Interviewer: What chemical problem does this site pose for a binder?

Designer: It mixes greasy side chains, charges of both signs and polar strand backbone, so a binder has to cover nonpolar surface while finding partners for the polar groups it buries. The target is the ribonuclease P protein component from Bacteroidota, and the binder is a nanobody. All structures and outcomes here are computed, and none is measured.

Interviewer: The target sequence is: MGHTFTKAERLTSKKTIDALFELGTSFAIKPLRIIWLESKLTSSYPVQVVIVVPKKNISRAVDRNLIKRRLREAYRKNKDLLYEYLLKTKKQYAIAILFTGTEPLAYKEVEAKIILSLQRLIKENEKAGR

The starting nanobody is: DVQLVESGGGLVQPGGSLRLSCAASGFTDNNIVESWFRQAPGKEREFIGAIRVRRGRIYYADSEKGRFTISRDNSKNTLYLQMNSLRPEDTAVYYCAAKRIILYGFEETVTYWGQGTLVTVSS

Folding the sequences together gives this model.
């Protein structure tokens, strides 16, 4: 895969985003909150993701952009953990990665939290599917 | 203690109608989602629709085409599913489910399920 992160993997549908935040299941891997909802997506990818860094938590735009960039990169590098599982089950998910912290994290820490979040998503999906 | 109790299932002829109820208790506030699901024999559980209790907004699965209507009596804390024009493929165990909406803090979402009520559509 070369660790691509294409436009088709980004969650941009207003209808799907609204449903995700209104109906989604969530858990916290501090300083992240992961919101997820099984959804029929308009692409063949198993996931569409939106990354949210609320202004109320991080007031400076430069910090919000830094956090978004680090989350995007960490997700891009590690998403295959989740993809390999979802392709076996043929399920699709809308996912939001919400940053709930009040200051930026170093990339190494961001990546560790993303990996834990992806592993947790697999665990949560195994519980729901059974 | 959160409890969800479905009722109203039974045997109905094709083309008939049935109203399911889900009595909810034990939630401490109304920032919750209440949902209907169904599971036919040998199939995965299928989402039908949901209501955001505080806001009253109702959502239906994309596959739902208007035969089923969700409503709620807030004074009785009871969720309803009105099913019309029933077909044999609607035969399933129908479940209500509820969860709190948590966007901030460290609490985890827990989904509570009722025990289910069987609907059989057959002549």
């Amino acid at each position: 895969m070369g660790h691509t992160f294409t436009k088709a993997e980004r969650l941009t549908s207003k209808k799907t985003i609204d449903a995700l935040f209104e109906l989604g299941t969530s858990f916290a891997i501090k300083p992240l909150r992961i919101i997820w909802l099984e959804s029929k997506l308009t692409s063949s990818y198993p996931v569409q993701v939106v990354i949210v860094v609320p202004k109320k938590n991080i007031s400076r735009a430069v910090d919000r952009n830094l956090i978004k960039r680090r989350l995007r990169e960490a997700y891009r590098k590690n998403k295959d953990l989740l993809y390999e599982y979802l392709l076996k089950t043929k399920k699709q998910y809308a996912i939001a990665i919400l940053f709930t912290g009040t200051e930026p994290l170093a990339y190494k820490e961001v990546e560790a939290k993303i990996i834990l979040s992806l592993q947790r998503l697999i665990k949560e999906n195994e519980k729901a599917g059974r | 203690d959160v409890q969800l109790v479905e009722s109203g299932g039974g045997l109905v002829q094709p083309g008939g109608s049935l109203r399911l109820s889900c009595a909810a208790s034990g939630f401490t506030d109304n920032n919750i989602v209440e949902s209907w699901f169904r599971q036919a024999p040998g199939k995965e559980r299928e989402f039908i629709g949901a209501i955001r209790v505080r806001r009253g907004r109702i959502y239906y699965a994309d596959s739902e085409k208007g035969r089923f209507t969700i409503s709620r009596d807030n004074s009785k804390n009871t969720l309803y599913l009105q099913m019309n024009s029933l077909r044999p493929e609607d035969t399933a165990v129908y479940y209500c489910a509820a969860k709190r909406i948590i966007l901030y803090g460290f609490e985890e979402t827990v989904t509570y399920w009722g025990q289910g009520t069987l609907v059989t559509v057959s002549s």

Numbering runs sequentially along each chain, without an antibody scheme. What does R55D, in the binder's CDR2 loop, do?

Designer: It is predicted to bind far worse than the start, which remains the current lead. Binder Arg55 forms a salt bridge with Glu22 on a target helix, whereas the aspartate variant has no reliable pose. The likely reason is that an attraction becomes a repulsion between acids.

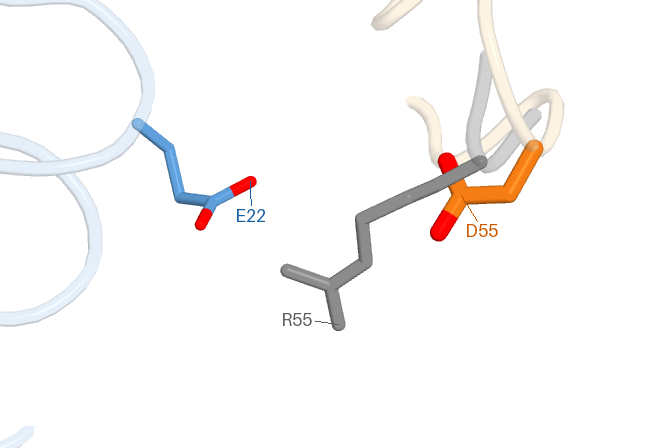
R55D is laid onto the earlier pose near target Glu22, with the old side chain gray, the new one orange and the target blue. These views use one predicted model apiece and draw its polar contacts as dashes; only those that persist from model to model count as bonds in the text.

Interviewer: What about E108D, in CDR3?

Designer: Predicted binding is greatly improved, and this becomes the current lead. Binder Glu108 makes a salt bridge with target Arg120. Aspartate keeps it, and also rests against target Phe27 and hydrogen-bonds to the backbone of target Ala28, although binder Thr109 stops packing against target Ser26. Being a methylene shorter seems to hold the carboxylate where it can reach both the strand and the arginine.

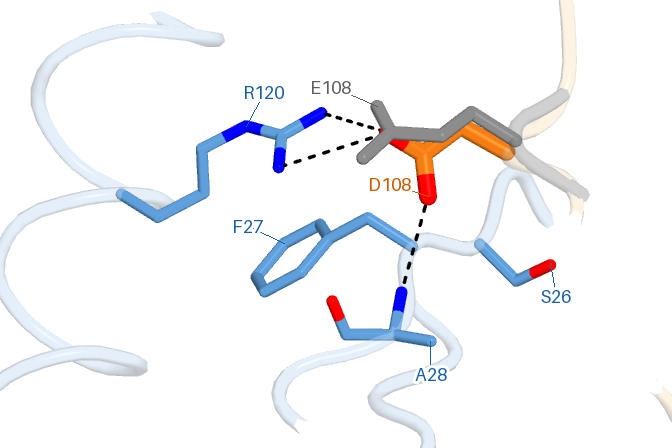
E108D is shown with target Ser26, Phe27, Ala28 and Arg120.

Interviewer: How do V33N in CDR1 and Y59F in CDR2 fare together?

Designer: They score far below the current lead and are dropped. Binder Asn33 keeps valine's contact with target Leu23 and adds a hydrogen bond to the target's Glu22 backbone. Binder Phe59 lies against target Ala19, Glu22 and Leu23 but lacks tyrosine's hydrogen bond to Glu22. Despite extra packing elsewhere, the missing hydroxyl or a polar amide beside leucine may be costly; this trial cannot separate them.

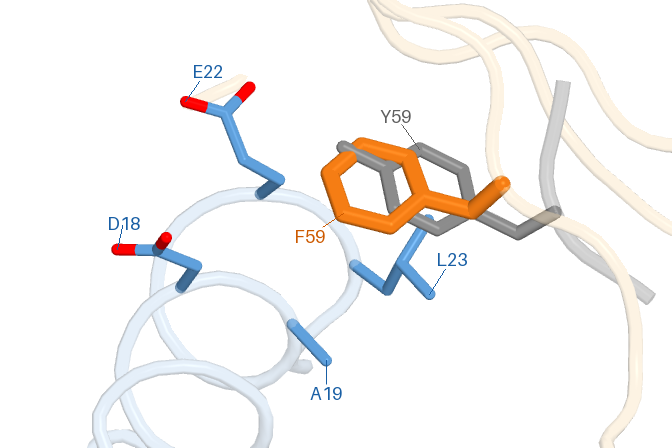
Y59F is shown with target Asp18, Ala19, Glu22 and Leu23.

Interviewer: And A50W, in CDR2?

Designer: That mutation is expected to hurt badly, so alanine stays. Binder Ala50 only grazes target Leu23, and with tryptophan the complex cannot be placed with confidence. There is probably too little room for an indole ring.

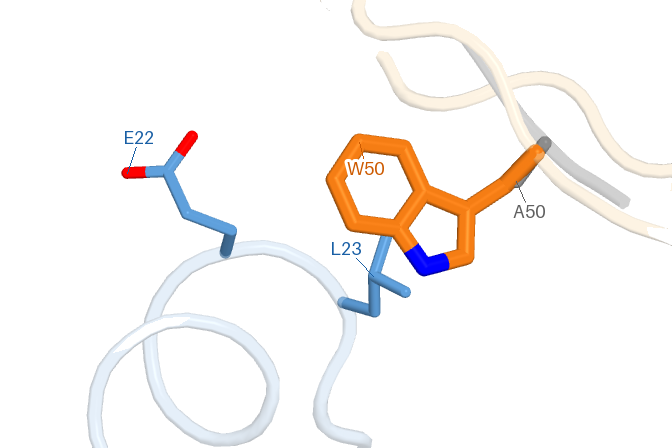
A50W is laid onto the earlier pose beside target Glu22 and Leu23.

Interviewer: What happens with T109S, in CDR3?

Designer: Predicted binding is essentially unchanged, and the current lead keeps threonine. Like binder Thr109, serine sits against target Thr25, pairs backbone to backbone with target Ser26, and hydrogen-bonds to that backbone through its hydroxyl. The bond to the Ser26 side chain goes, while the backbone of binder Ile102 gains one to target Arg33. Threonine's methyl group appears dispensable.

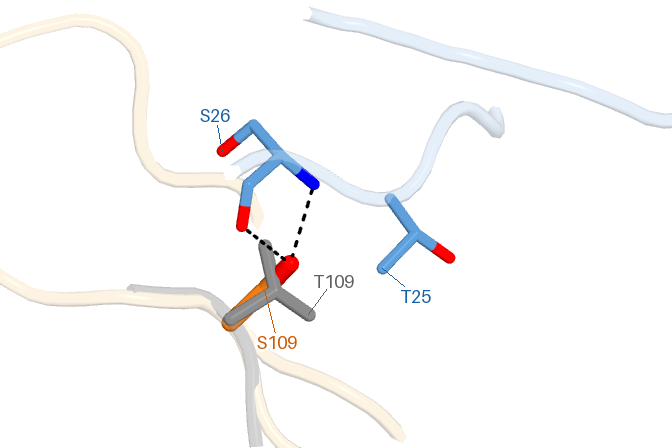
T109S is shown with target Thr25 and Ser26.

Interviewer: What about I102T with T109Y, both in CDR3?

Designer: The pair is predicted to bind far worse and is set aside. Binder Ile102 and Thr109 both hydrogen-bond to target Ser26, the former through its backbone, and the variant yields no convincing pose. A bulky tyrosine may disrupt this close approach to the strand, though the more polar residue at 102 could contribute.

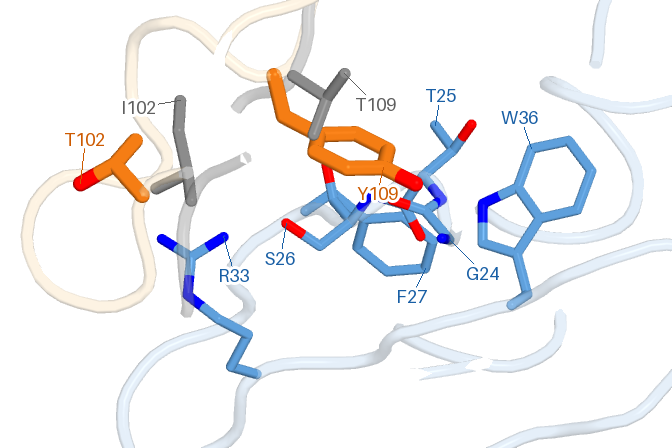
T109Y and I102T are laid onto the earlier pose near target Thr25, Ser26, Phe27 and Arg33.

Interviewer: And R52E in CDR2 with K99S in CDR3?

Designer: Predicted binding is sharply reduced, and neither is kept. Binder Arg52 lies against target Glu22 in a salt bridge, while binder Lys99 hydrogen-bonds to target Thr25 and the Leu23 backbone. No dependable pose emerges for the variant. Glutamate could repel Glu22, and serine may be too short to reach lysine's partners.

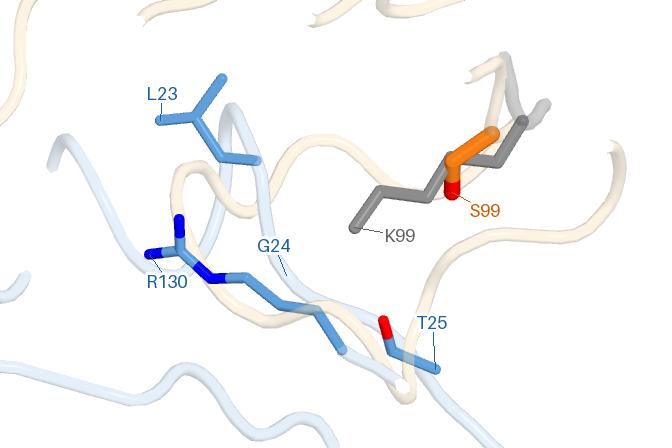
K99S is laid onto the earlier pose near target Leu23, Gly24, Thr25 and Arg130.

Interviewer: How does D108F, in CDR3, compare?

Designer: It scores far below the current lead, so aspartate stays. Binder Asp108 engages target Phe27, Ala28 and Arg120, whereas the phenylalanine variant has no trustworthy placement. A ring might suit Phe27, but it can supply neither the hydrogen bond nor the salt bridge, which plausibly explains the loss.

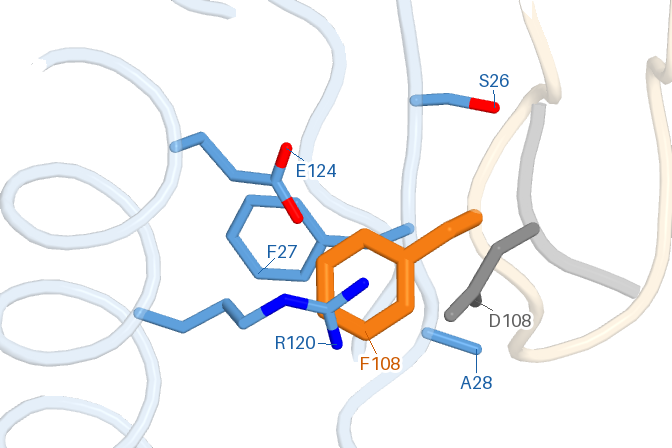
D108F is laid onto the earlier pose near target Phe27, Ala28 and Arg120.

Interviewer: What do L103Y and D108E do together in CDR3?

Designer: They are expected to hurt greatly and are not carried forward. Binder Leu103 lightly brushes target Phe21, Arg33, Ile35 and Leu98. Tyrosine packs against Phe21 and Ile35 and makes hydrogen bonds to the Phe21 backbone and, through its own backbone, to Arg33. Binder Glu108 still meets target Phe27 and Arg120 but loses the bond to Ala28. Since this undoes E108D, it could explain the whole drop, leaving tyrosine's own effect uncertain.

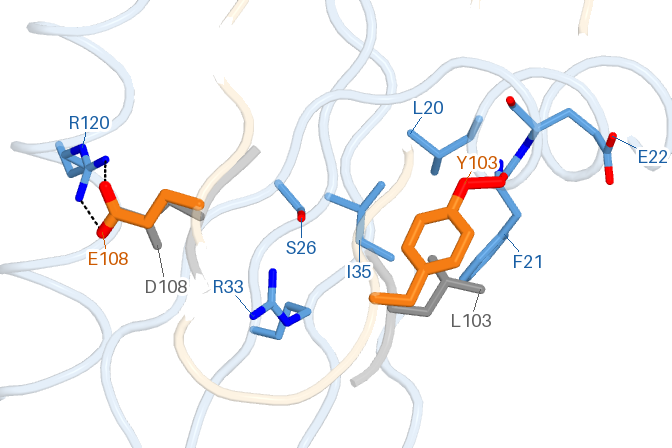
L103Y and D108E are shown with target Phe21, Arg33, Ile35 and Arg120.

Interviewer: And I101P with Y104N, in the same loop?

Designer: That variant is predicted to bind worse, and the current lead stands. Binder Ile101 skims target Phe21 through Gly24, while proline skims only Phe21 and Glu22. Binder Tyr104 grazes target Arg33, and asparagine finds no steady partner. The pose shifts, gaining contacts at target Gly24 and Thr25 but losing others, including binder Val33 against target Leu23 and the bond from binder Ile102 to target Ser26. Proline may reshape the loop, but its effect is not isolated.

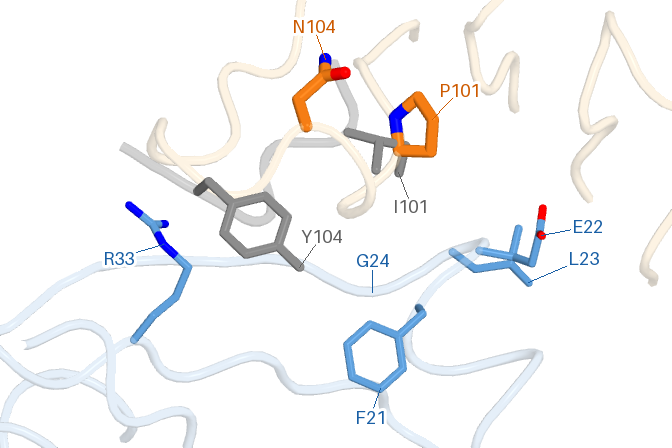
I101P and Y104N are shown with target Phe21, Glu22, Leu23, Gly24 and Arg33.

Interviewer: What does V33R, in CDR1, do?

Designer: Predicted binding is greatly reduced, so valine is retained. Binder Val33 makes a nonpolar contact with target Leu23, and arginine leaves the pose unresolved. A long, charged side chain presumably fits poorly against that leucine.

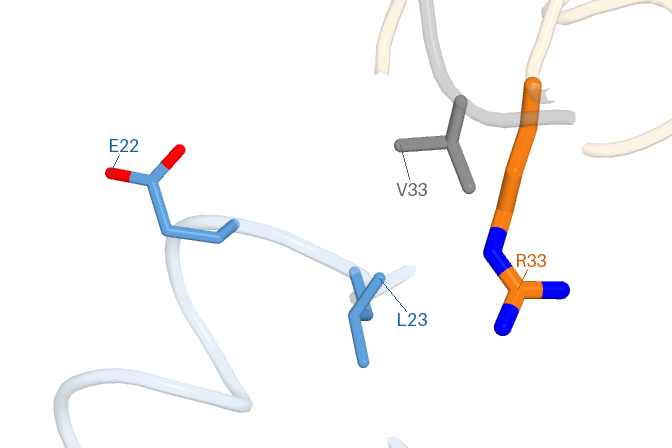
V33R is shown with target Glu22 and Leu23.

Interviewer: How about T109H, in CDR3?

Designer: It scores far below the current lead and is dropped. Histidine preserves the contact with target Thr25 and the backbone pairing with target Ser26, but loses threonine's side-chain hydrogen bonds. Since serine is tolerated, the likely need is a small residue whose hydroxyl reaches the Ser26 backbone.

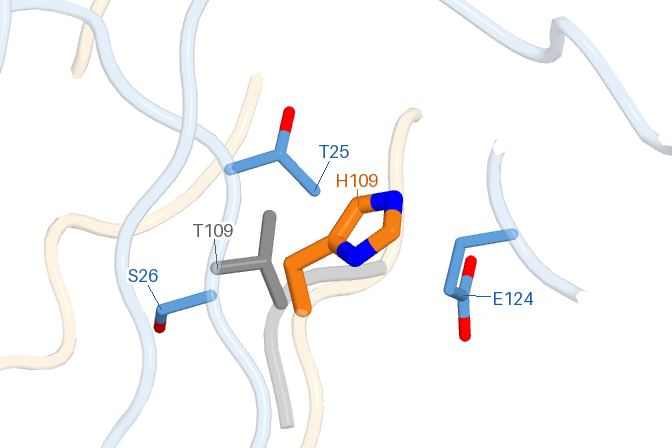
T109H is shown with target Thr25, Ser26 and Glu124.

Interviewer: And T109G, at the same position?

Designer: Glycine is also predicted to bind far worse, so threonine stays. Where binder Thr109 holds target Thr25 and Ser26, this variant has no credible pose. Small size alone seems insufficient, because glycine removes the hydroxyl and may loosen the backbone.

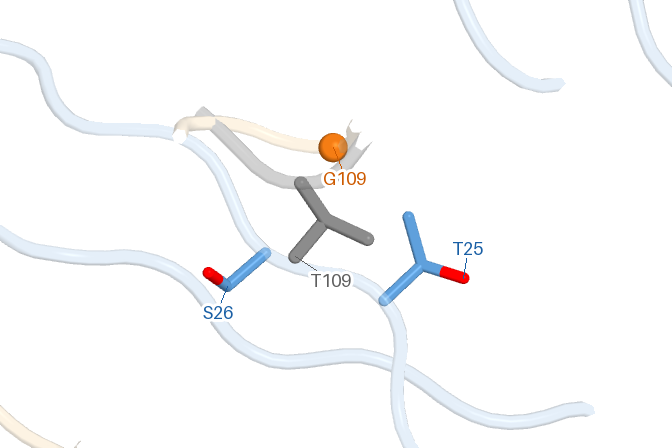
T109G is shown with target Thr25 and Ser26.

Interviewer: What happens with E107D, in CDR3?

Designer: Predicted binding is about the same, and the current lead keeps glutamate. Either residue hydrogen-bonds to target Arg33 through its backbone. That probably explains why shortening the acid matters little here, unlike at binder position 108, where the side chain itself meets the target.

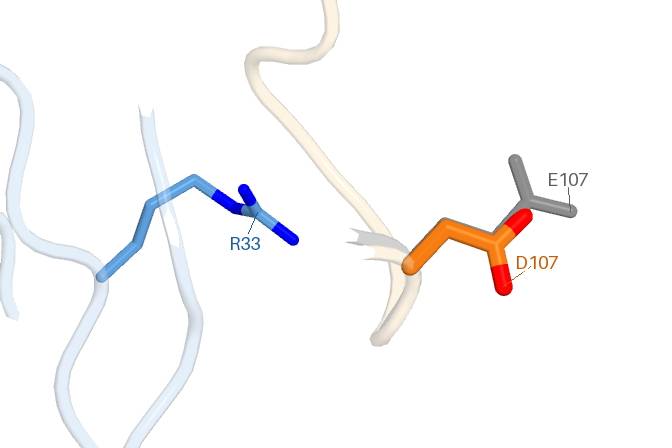
E107D is shown with target Arg33.

Interviewer: How does Y59I, in CDR2, fare?

Designer: It is expected to hurt severely and is not kept. Binder Tyr59 covers target Glu22 and Leu23 and hydrogen-bonds to Glu22, while isoleucine retains only the Leu23 contact. This suggests that the position needs tyrosine's reach and polar tip as well as a greasy surface.

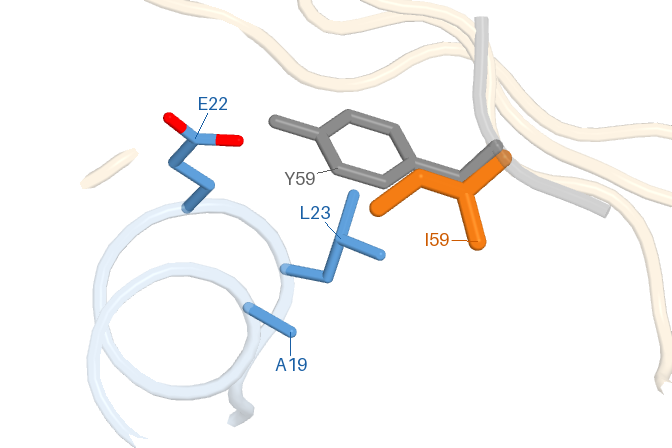
Y59I is shown with target Ala19, Glu22 and Leu23.

Interviewer: What about F106P, in CDR3?

Designer: It is predicted to bind better and becomes the current lead. Binder Phe106 leans on target Lys30, whereas proline only brushes target Ala28 and Arg33. The contacts do not explain the gain. Proline might steady the loop between binder Gly105 and Glu107, whose backbones bond to target Arg33.

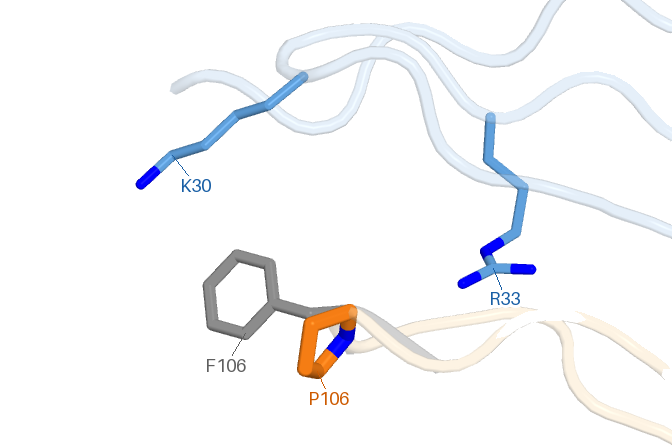
F106P is shown with target Lys30 and Arg33.

Interviewer: And R57W in CDR2 with I102D in CDR3?

Designer: Predicted binding is much reduced, and both are left behind. Binder position 57 trades a salt bridge with target Asp18 for packing against target Glu22. Binder position 102 loses its backbone bond to target Ser26 and merely grazes target Arg33. Target Leu23 also gains packing from binder Ala50 and loses it from binder Ile101. Either lost polar contact could be responsible.

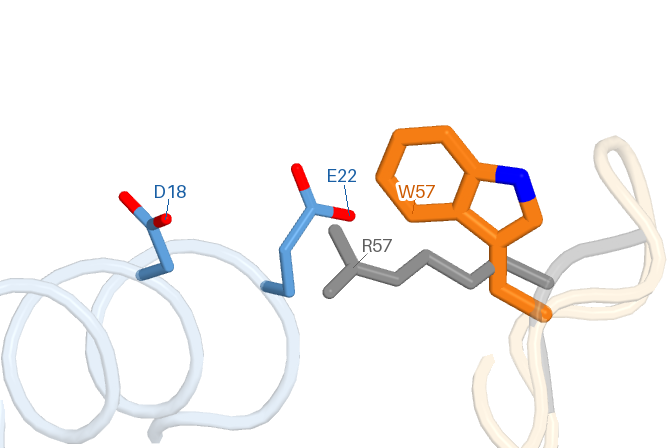
R57W is shown with target Asp18 and Glu22.

Interviewer: How do R52N in CDR2 and Y104E in CDR3 fare together?

Designer: They score above the current lead and are carried forward. Binder Asn52 gives up arginine's salt bridge with target Glu22 but still rests against it and bonds to its backbone. Binder Tyr104 lies against target Lys56 in the preceding lead, and glutamate turns that contact into a salt bridge. Binder Arg55 and Tyr59 gain packing on the helix, while binder Ile101 loses it. The new charge pair or a closer CDR2 fit may help, but neither mutation can take the credit alone.

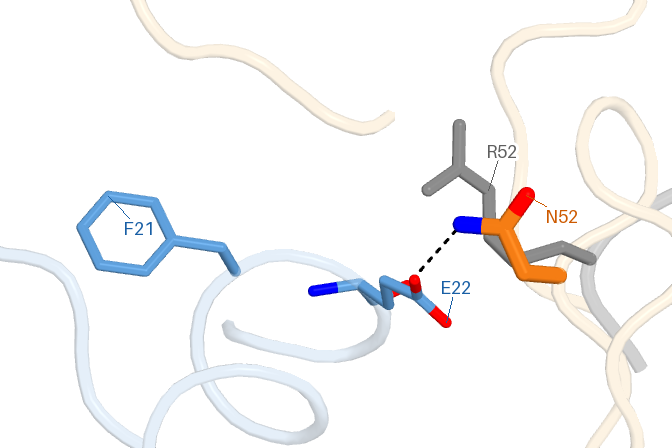
R52N is shown with target Phe21 and Glu22.

Interviewer: Which design comes out best overall?

Designer: The one carrying R52N, Y104E, F106P and E108D. It is predicted to bind far better than the start, with a confidently modelled interface. Its sequence is: DVQLVESGGGLVQPGGSLRLSCAASGFTDNNIVESWFRQAPGKEREFIGAINVRRGRIYYADSEKGRFTISRDNSKNTLYLQMNSLRPEDTAVYYCAAKRIILEGPEDTVTYWGQGTLVTVSS

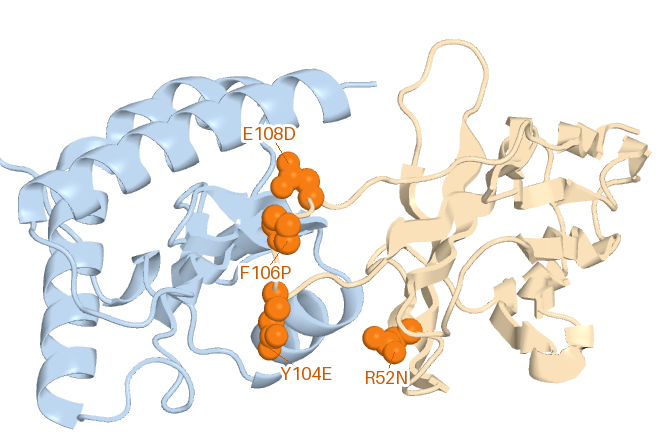
The final complex has the target in pale blue and the binder in pale orange, with side chains that differ from the start as orange spheres.

Interviewer: What does this target want from a binder?

Designer: At the helix, the predictions favor binder Arg55 and Arg57 facing target Glu22 and Asp18, with binder Tyr59 supplying a ring and a hydroxyl. Binder position 52 can be a neutral asparagine, at least alongside Glu104. Near target Leu23, they favor compact nonpolar residues, the binder's Val33 and Ala50, with its Lys99 reaching the target backbone.

Along the strands, they favor a short acid at binder position 108, linking target Phe27, Ala28 and Arg120, and threonine or serine at binder position 109 against target Ser26. The binder's Ile102, Gly105 and Glu107 contribute backbone bonds, and proline suits its position 106. In the best model, binder Leu103 covers target Phe21 and Ile35, and binder Glu104 pairs with target Lys56.

On the binder, the predictions argue against acids facing target Glu22, bulky residues at 33 or 50, isoleucine at 59, a longer or aromatic side chain at 108, and losing the small hydroxyl-bearing residue at 109.